User: The target is the PTS EIIB type-2 domain-containing protein from Actinomycetes.

Target sequence: MKHVAVVCGAGVATSSVIRKRIEAHYDVRKIDVNVTQATVMDLLSPQFSADAIVTTVTIPTSIGIPQLSGMPLLLGTDSRVTFEALDQLLGFTSRREDPQA

Starting minibinder: SSAWEEFAARLRRDAGFPAEALERFADLVRRQGGDLSEFGRFMLRKLAEAERSPRFRRLFREATDDEGSELMSLMYDEFLAARRAQ

Predicted structure:
């Protein structure tokens, strides 16, 4: 199961919005993805791990975990591009999942 | 010296974080009436919980000045949220 960590500022509502949108997206596609909310301080923990970070704040790329902007998901703008990029980071491909005829 | 000065010294020494950026952050907090000493204690407690975290060093050492400043602001916001919950 792939793990996505949503990172925003301390406002719980913004990361909750993004988390729910990611969860809904993969639930419709019947793909199991664990989505959690994390703070910047959680990233400092040696126990922290994720396959991707979706963030509305600037995190240095040196963190060593792939990351995407969560702003399109928060603002409700062109989220399709964001989910295509997230699929790529997680190793999914929405264009390769043809419905079986 | 204060908990803020100890935390700031750790960032300079262990992560190479620029002293000028730390001074700018401290000035911002002071101008807004914030409590740097309480924030410093919060951060020192979190660092003790994150013992042996190479991410801490990478985050600040390899951050640009803007990235480092945003990380500090985000950690301050997390401090404020934690204080409200108490």
């Amino acid at each position: 199961m792939k793990h996505v960590a949503v990172v925003c500022g301390a406002g719980v509502a913004t990361s909750s919005v993004i988390r729910k949108r990611i969860e809904a997206h993969y639930d419709v596609r019947k793909i199991d993805v664990n989505v959690t909310q994390a703070t910047v301080m959680d990233l400092l923990s040696p126990q922290f791990s994720a396959d991707a970070i979706v963030t509305t704040v600037t995190i240095p790329t040196s963190i060593g975990i792939p990351q995407l902007s969560g702003m399109p998901l928060l603002l409700g703008t062109d989220s399709r591009v964001t989910f295509e990029a997230l699929d790529q980071l997680l190793g999914f491909t929405s264009r390769r999942e043809d419905p079986q005829a | 010296s204060s908990a803020w000065e100890e935390f700031a010294a750790r960032l300079r020494r262990d992560a190479g974080f620029p002293a000028e950026a730390l001074e700018r952050f401290a000035d911002l907090v002071r101008r807004q009436g914030g409590d740097l000493s309480e924030f410093g204690r919060f951060m020192l407690r979190k660092l003790a919980e994150a013992e042996r975290s190479p991410r801490f060093r990478r985050l600040f050492r390899e951050a640009t000045d803007d990235e480092g400043s945003e990380l500090m602001s985000l950690m301050y916001d997390e401090f404020l949220a934690a204080r409200r919950a108490q």

Expert: All structures and outcomes here come from computation, not from experiment.

User: Binder Glu67 rests against target Pro60. What does mutating glutamate 67 to histidine do to target engagement?

Expert: It probably weakens engagement, so the starting design stays. The variant has no reliably predicted placement on the target, which leaves no contacts to explain the loss.

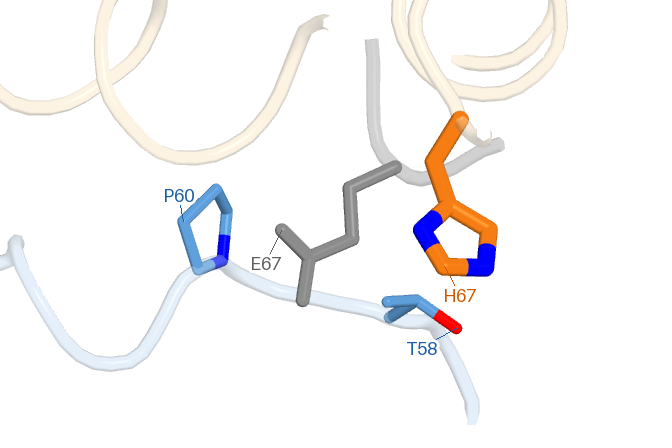
Glutamate 67 to histidine, overlaid on the earlier pose, with the old side chain gray, the new one orange, and target Thr58 and Pro60 blue. These views use one predicted model apiece and draw its polar contacts as dashes; a bond that most other predictions lack is treated as absent in the text.

User: Binder Leu59, in helix 4, touches target Pro60 and Ile63. What is the net effect of leucine 59 to valine?

Expert: A large predicted gain in binding, making this the best design so far. Valine keeps both contacts and adds target Leu44. Binder Arg55 and Arg58 gain hydrogen bonds to the backbone of target Ile63, though a few other contacts go. The shorter side chain may let helix 4 settle better against this hydrophobic patch.

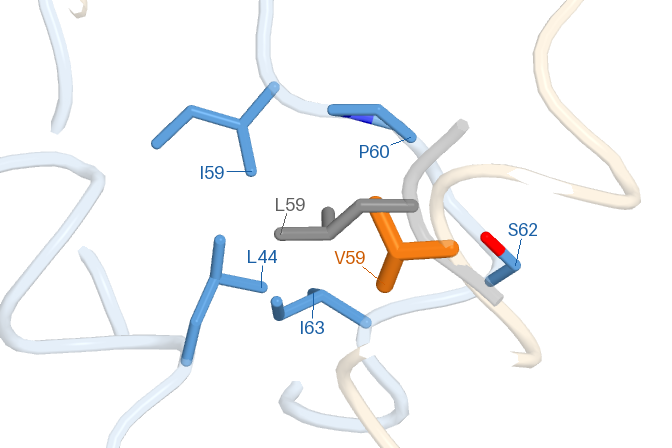
Leucine 59 to valine, with target Leu44, Pro60 and Ile63.

User: Binder Leu71 also meets target Pro60. Does leucine 71 to phenylalanine compromise binding relative to the best design so far?

Expert: Yes, it is predicted to, so Leu71 stays. The ring keeps Pro60 and reaches target Val40 and Leu44, but contacts along binder helix 4 rearrange, and Arg55 loses its bond to target Ile63. The added bulk may disturb the neighbouring helix.

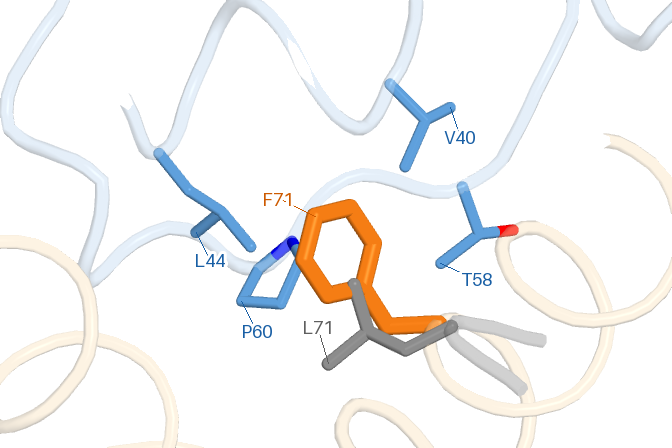
Leucine 71 to phenylalanine, with target Val40, Leu44 and Pro60.

User: Binder Ala50, in helix 3, only grazes target Leu44 and Pro46. Can I order alanine 50 to arginine without worrying about losing binding?

Expert: Yes, binding is expected to improve, and Arg50 is carried forward with Val59. Arginine lies along target Met41, Leu44, Ser45 and Pro46 and hydrogen-bonds to the Met41 backbone. Its long stem probably covers surface that alanine cannot reach, while its polar tip anchors it.

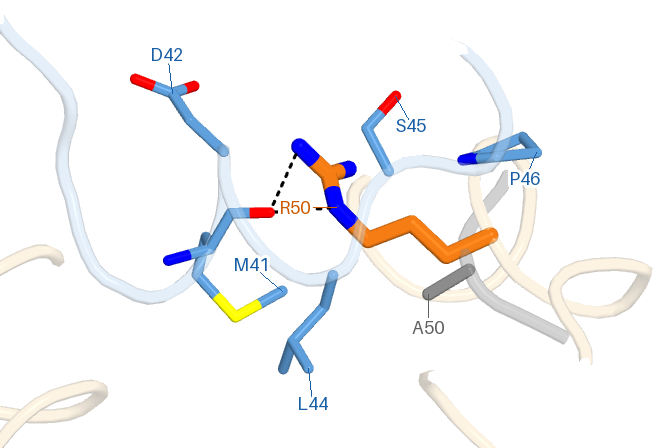
Alanine 50 to arginine, with target Met41, Leu44, Ser45 and Pro46.

User: I only have budget for variants that improve binding. Binder Val59 touches target Leu44, Pro60 and Ile63. Does reverting valine 59 to leucine qualify?

Expert: It doesn't; predicted binding falls sharply. Leucine touches the same residues, so the contacts alone don't explain the drop. The result agrees with the earlier comparison and suggests that valine's compact shape fits better.

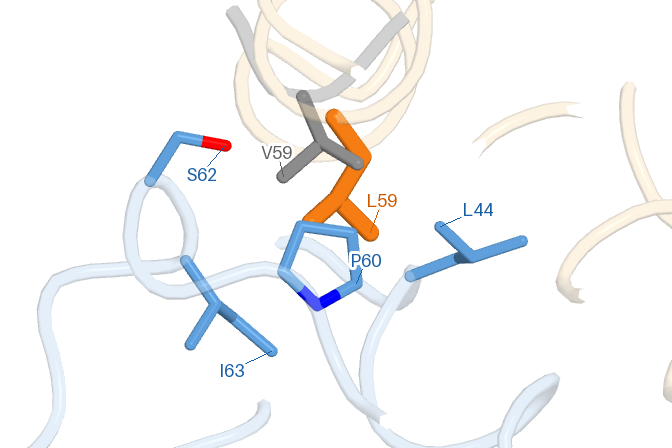
Valine 59 to leucine, with target Leu44, Pro60 and Ile63.

User: Binder Met43, in helix 3, lies against target Met41. Predict the consequence of methionine 43 to glutamine.

Expert: Probably weaker engagement. Glutamine finds no lasting contact, and target Met41 also loses its packing with binder Lys46 and its hydrogen bond from binder Arg50. A polar amide is likely a poor partner for that hydrophobic side chain, despite its similar length.

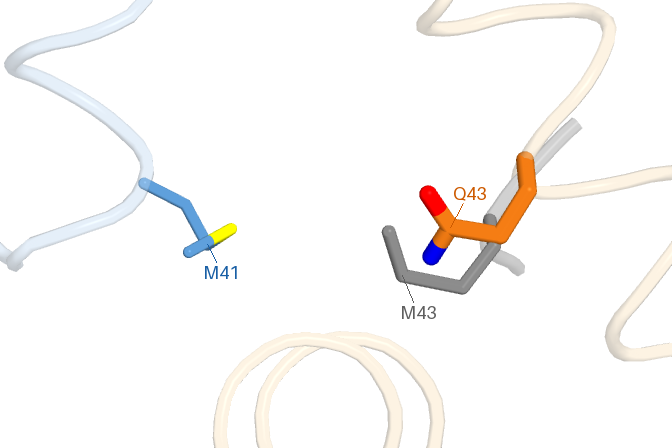
Methionine 43 to glutamine, with target Met41.

User: Binder Asp77, in helix 5, just brushes target Ala10. What is the net effect of aspartate 77 to methionine?

Expert: A net loss in predicted binding. Methionine settles against target Gly9 and Ala10, so the contacts offer no clear cause. These small loop residues may give too little shelter to a long hydrophobic side chain.

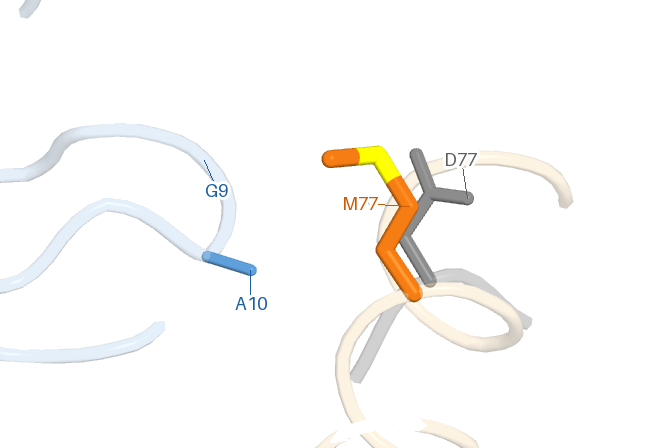
Aspartate 77 to methionine, with target Gly9 and Ala10.

User: Binder Glu67 still rests on target Pro60. Does glutamate 67 to glutamine compromise binding?

Expert: Yes, severely, according to the prediction. Glutamine touches target Thr58 instead of Pro60. Since the two side chains are nearly the same size, the loss may reflect the missing negative charge or the changed placement along this target loop.

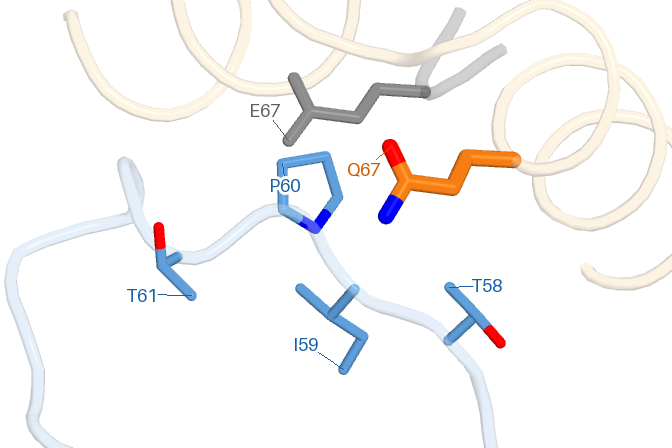
Glutamate 67 to glutamine, with target Thr58, Pro60 and Thr61.

User: Binder Met75, in helix 5, contacts target Met41. Can I order methionine 75 to leucine without risking binding?

Expert: Yes, predicted binding improves, and Leu75 joins Arg50 and Val59 in the best design so far. Leucine touches both Val40 and Met41 of the target, although binder Glu78 gives up its hydrogen bond to target Thr39 and its packing against Met41. The branched, less flexible side chain may fit this target helix more snugly.

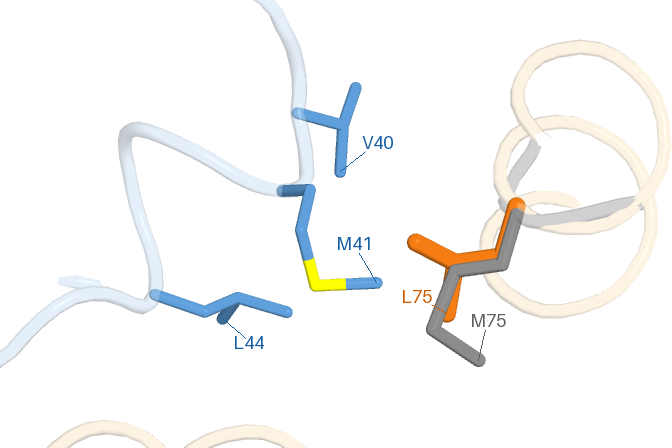
Methionine 75 to leucine, with target Val40, Met41 and Leu44.

User: Binder Arg50 lies along target Met41, Leu44 and Ser45 and bonds to the Met41 backbone. Does arginine 50 to tyrosine qualify for a budget reserved for improvements?

Expert: It doesn't; modelled binding goes down. Tyrosine covers the same residues plus target Pro46, but lacks the backbone hydrogen bond. That suggests arginine's advantage involves its polar tip as well as the surface it covers.

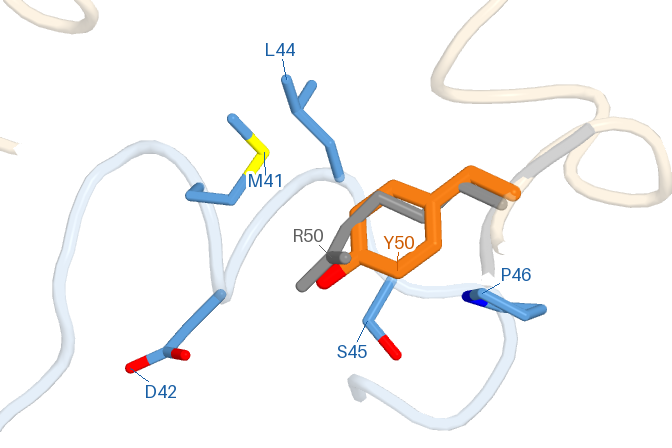
Arginine 50 to tyrosine, with target Met41, Leu44, Ser45 and Pro46.

User: Binder Arg55 touches target Ile63 and hydrogen-bonds to the target backbone at Leu43, Ser45, Phe48 and Ile63. Predict the consequence of arginine 55 to phenylalanine.

Expert: Probably no real change in engagement, so Arg55 stays. The ring gives up those bonds and sits against target Leu44, Ser45 and Pro46, while binder Phe42 and Ala63 pick up contacts. New hydrophobic packing may roughly repay the lost polar interactions.

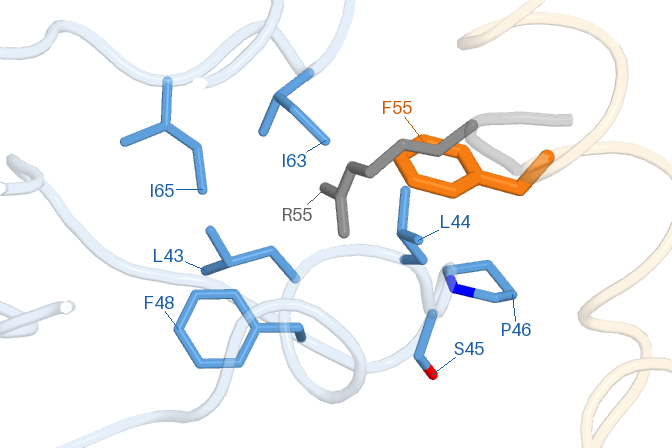
Arginine 55 to phenylalanine, with target Leu44, Ser45, Pro46, Phe48 and Ile63.

User: Binder Glu78 touches target Thr39 and Val40 and bonds to the backbone of Val40 and Met41. What is the net effect of glutamate 78 to tyrosine?

Expert: A large loss in computed binding. Tyrosine touches target Thr39 and Met41 without those backbone bonds, and binder Arg50 loses its hold on Met41. A carboxylate suits the exposed backbone NH groups at the start of a helix, and the ring probably cannot take over that capping role.

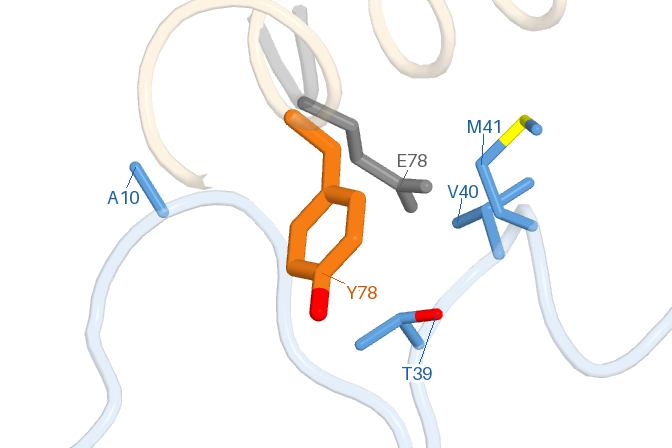
Glutamate 78 to tyrosine, with target Thr39, Val40 and Met41.

User: Binder Glu67 now bonds to the backbone of target Thr61 as well as touching Pro60. Does glutamate 67 to asparagine compromise binding?

Expert: Yes, the predicted loss is large. Asparagine holds no stable contact with the target. It is both shorter and neutral, and since glutamine also fares badly, reach alone is unlikely to be what this position needs.

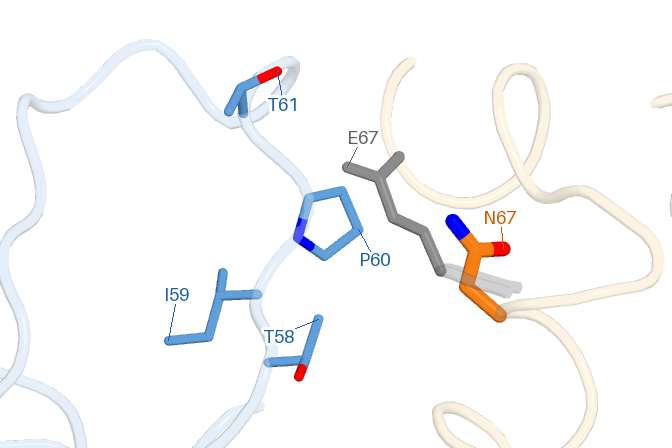
Glutamate 67 to asparagine, with target Pro60 and Thr61.

User: Given binder Glu78's backbone bonds to target Val40 and Met41, can I safely order glutamate 78 to aspartate?

Expert: No, binding is expected to drop steeply. Aspartate keeps the charge, those bonds and the contact with target Thr39, losing only the packing against Val40. That small change hardly explains so large a drop, though the shorter side chain may make the bonds with poorer geometry.

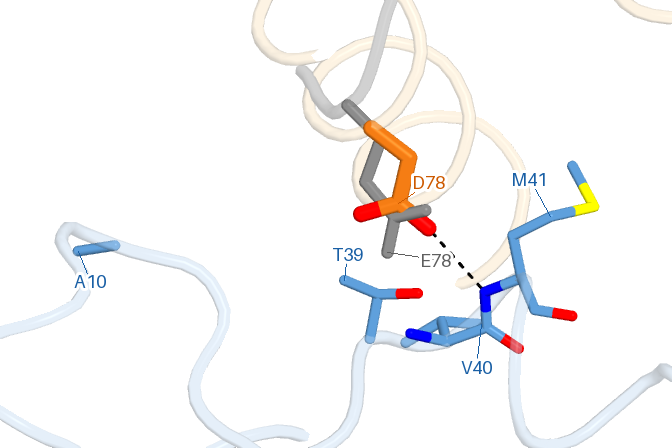
Glutamate 78 to aspartate, with target Thr39, Val40 and Met41.

User: Binder Leu75 sits against target Val40 and Met41. If I pay only for improvements, does leucine 75 to tyrosine qualify?

Expert: It doesn't; predicted binding is far weaker. Tyrosine keeps both contacts and adds target Leu44. Its ring may crowd the site, and burying a hydroxyl among hydrophobic side chains is usually costly.

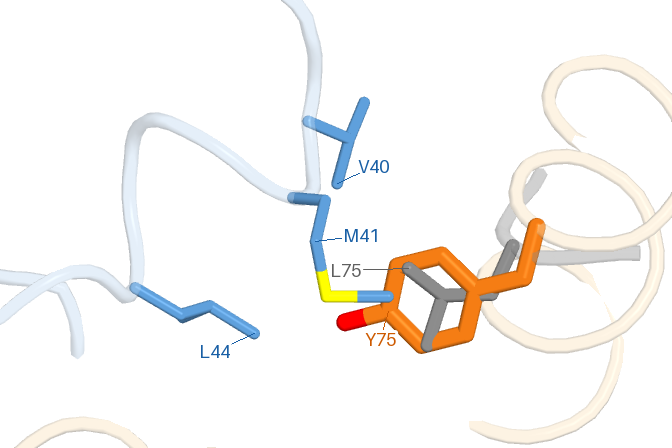
Leucine 75 to tyrosine, with target Val40, Met41 and Leu44.

User: Starting from the same contacts with target Val40 and Met41, what does leucine 75 to phenylalanine do to engagement?

Expert: Predicted engagement weakens, though less than with tyrosine. This ring also adds target Leu44, while binder Leu74 and Glu78 lose their packing against target Val40. Together, the two variants suggest that aromatic bulk is unfavorable here and that the hydroxyl adds a further penalty.

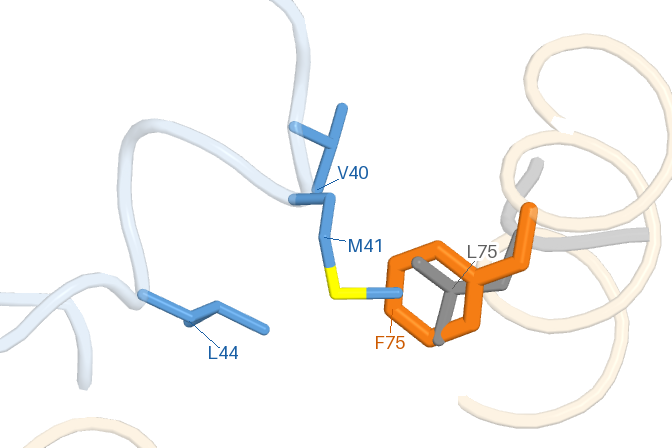
Leucine 75 to phenylalanine, with target Val40, Met41 and Leu44.

User: Binder Val59 nestles among target Leu44, Pro60 and Ile63. What is the net effect of valine 59 to tryptophan?

Expert: A large net loss in modelled binding. Tryptophan additionally reaches target Val40, Leu43 and Ile59, but binder Arg55 and Arg58 lose backbone bonds to target Ile63 and Ser62, and binder Glu67 leaves Pro60. The big ring probably wedges its neighbours away from the target.

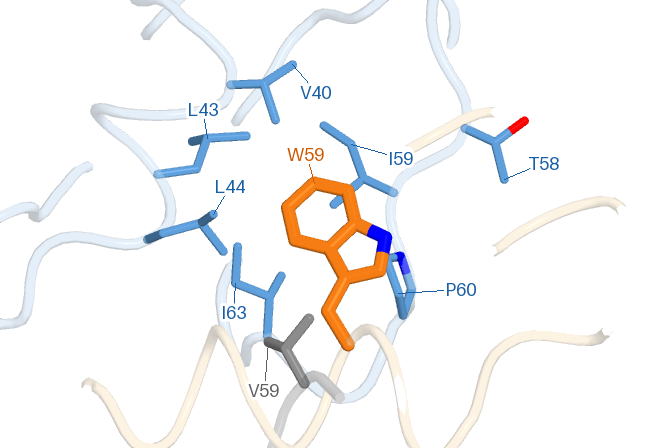
Valine 59 to tryptophan, with target Val40, Leu43, Leu44, Ile59, Pro60 and Ile63.

User: Binder Met43 still leans on target Met41. Does methionine 43 to valine compromise binding?

Expert: Yes, predicted binding suffers greatly. Valine is hydrophobic but scarcely reaches target Met41. Taken with the glutamine variant, this suggests that the position needs both length and nonpolar character.

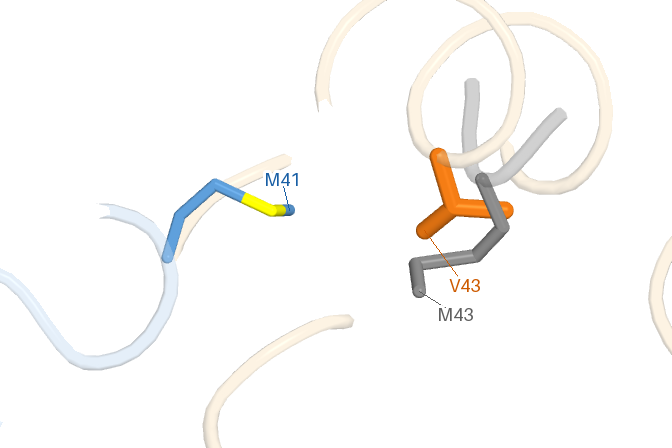
Methionine 43 to valine, with target Met41.

User: With binder Val59 contacting target Leu44, Pro60 and Ile63, can I order valine 59 to glutamate without losing binding?

Expert: No, a steep drop is predicted. The binder shifts on the target, and glutamate touches target Ser62 and Ile63, bonding to Ser62 through its own backbone. Binder Arg50 loses much of its grip. The shift may be a way to avoid burying a charge in the hydrophobic patch.

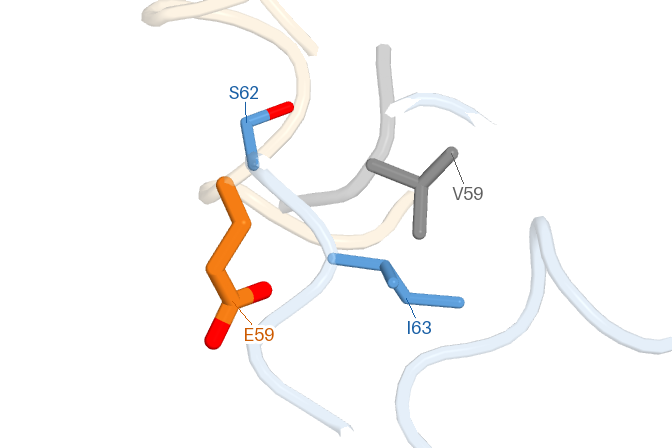
Valine 59 to glutamate, with the old binder overlaid on the new pose beside target Ser62 and Ile63.

User: Which design is best overall, and what does this target want from a binder?

Expert: The best combines leucine 59 to valine, alanine 50 to arginine and methionine 75 to leucine. It is predicted to bind far better than the start, with a confidently modelled interface.

Final sequence: SSAWEEFAARLRRDAGFPAEALERFADLVRRQGGDLSEFGRFMLRKLAERERSPRFRRVFREATDDEGSELMSLLYDEFLAARRAQ

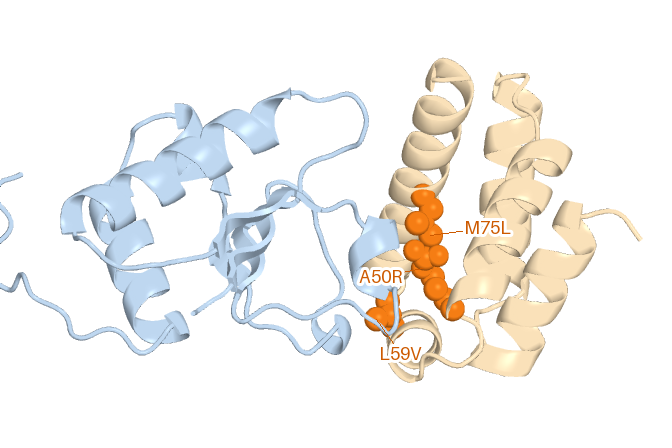
The final complex, with the target pale blue, the binder pale orange, and side chains that differ from the start as orange spheres.

The predictions favor closely fitted nonpolar side chains over the target's Val40, Met41, Leu44, Pro60 and Ile63. On the binder, that means a compact valine at 59, leucines at 71 and 75, and a long methionine at 43. Binder Phe56 and Leu74 also touch this patch, though no variant tests them.

Around the patch, the predictions favor long charged side chains that hydrogen-bond to the target's backbone: binder Arg50 to Met41, Glu67 to Thr61, and Glu78 to Val40 and Met41. Binder position 55 is more tolerant, accepting arginine or phenylalanine about equally.

The binder changes they disfavor are aromatic rings at 50, 71, 75 and 78, extra bulk or a negative charge at 59, a short or polar side chain at 43, and methionine at 77. Even conservative replacements for Glu67 and Glu78 are predicted to be costly. Several variants touch more of the target and still fare worse, so fit appears to matter more than added contact.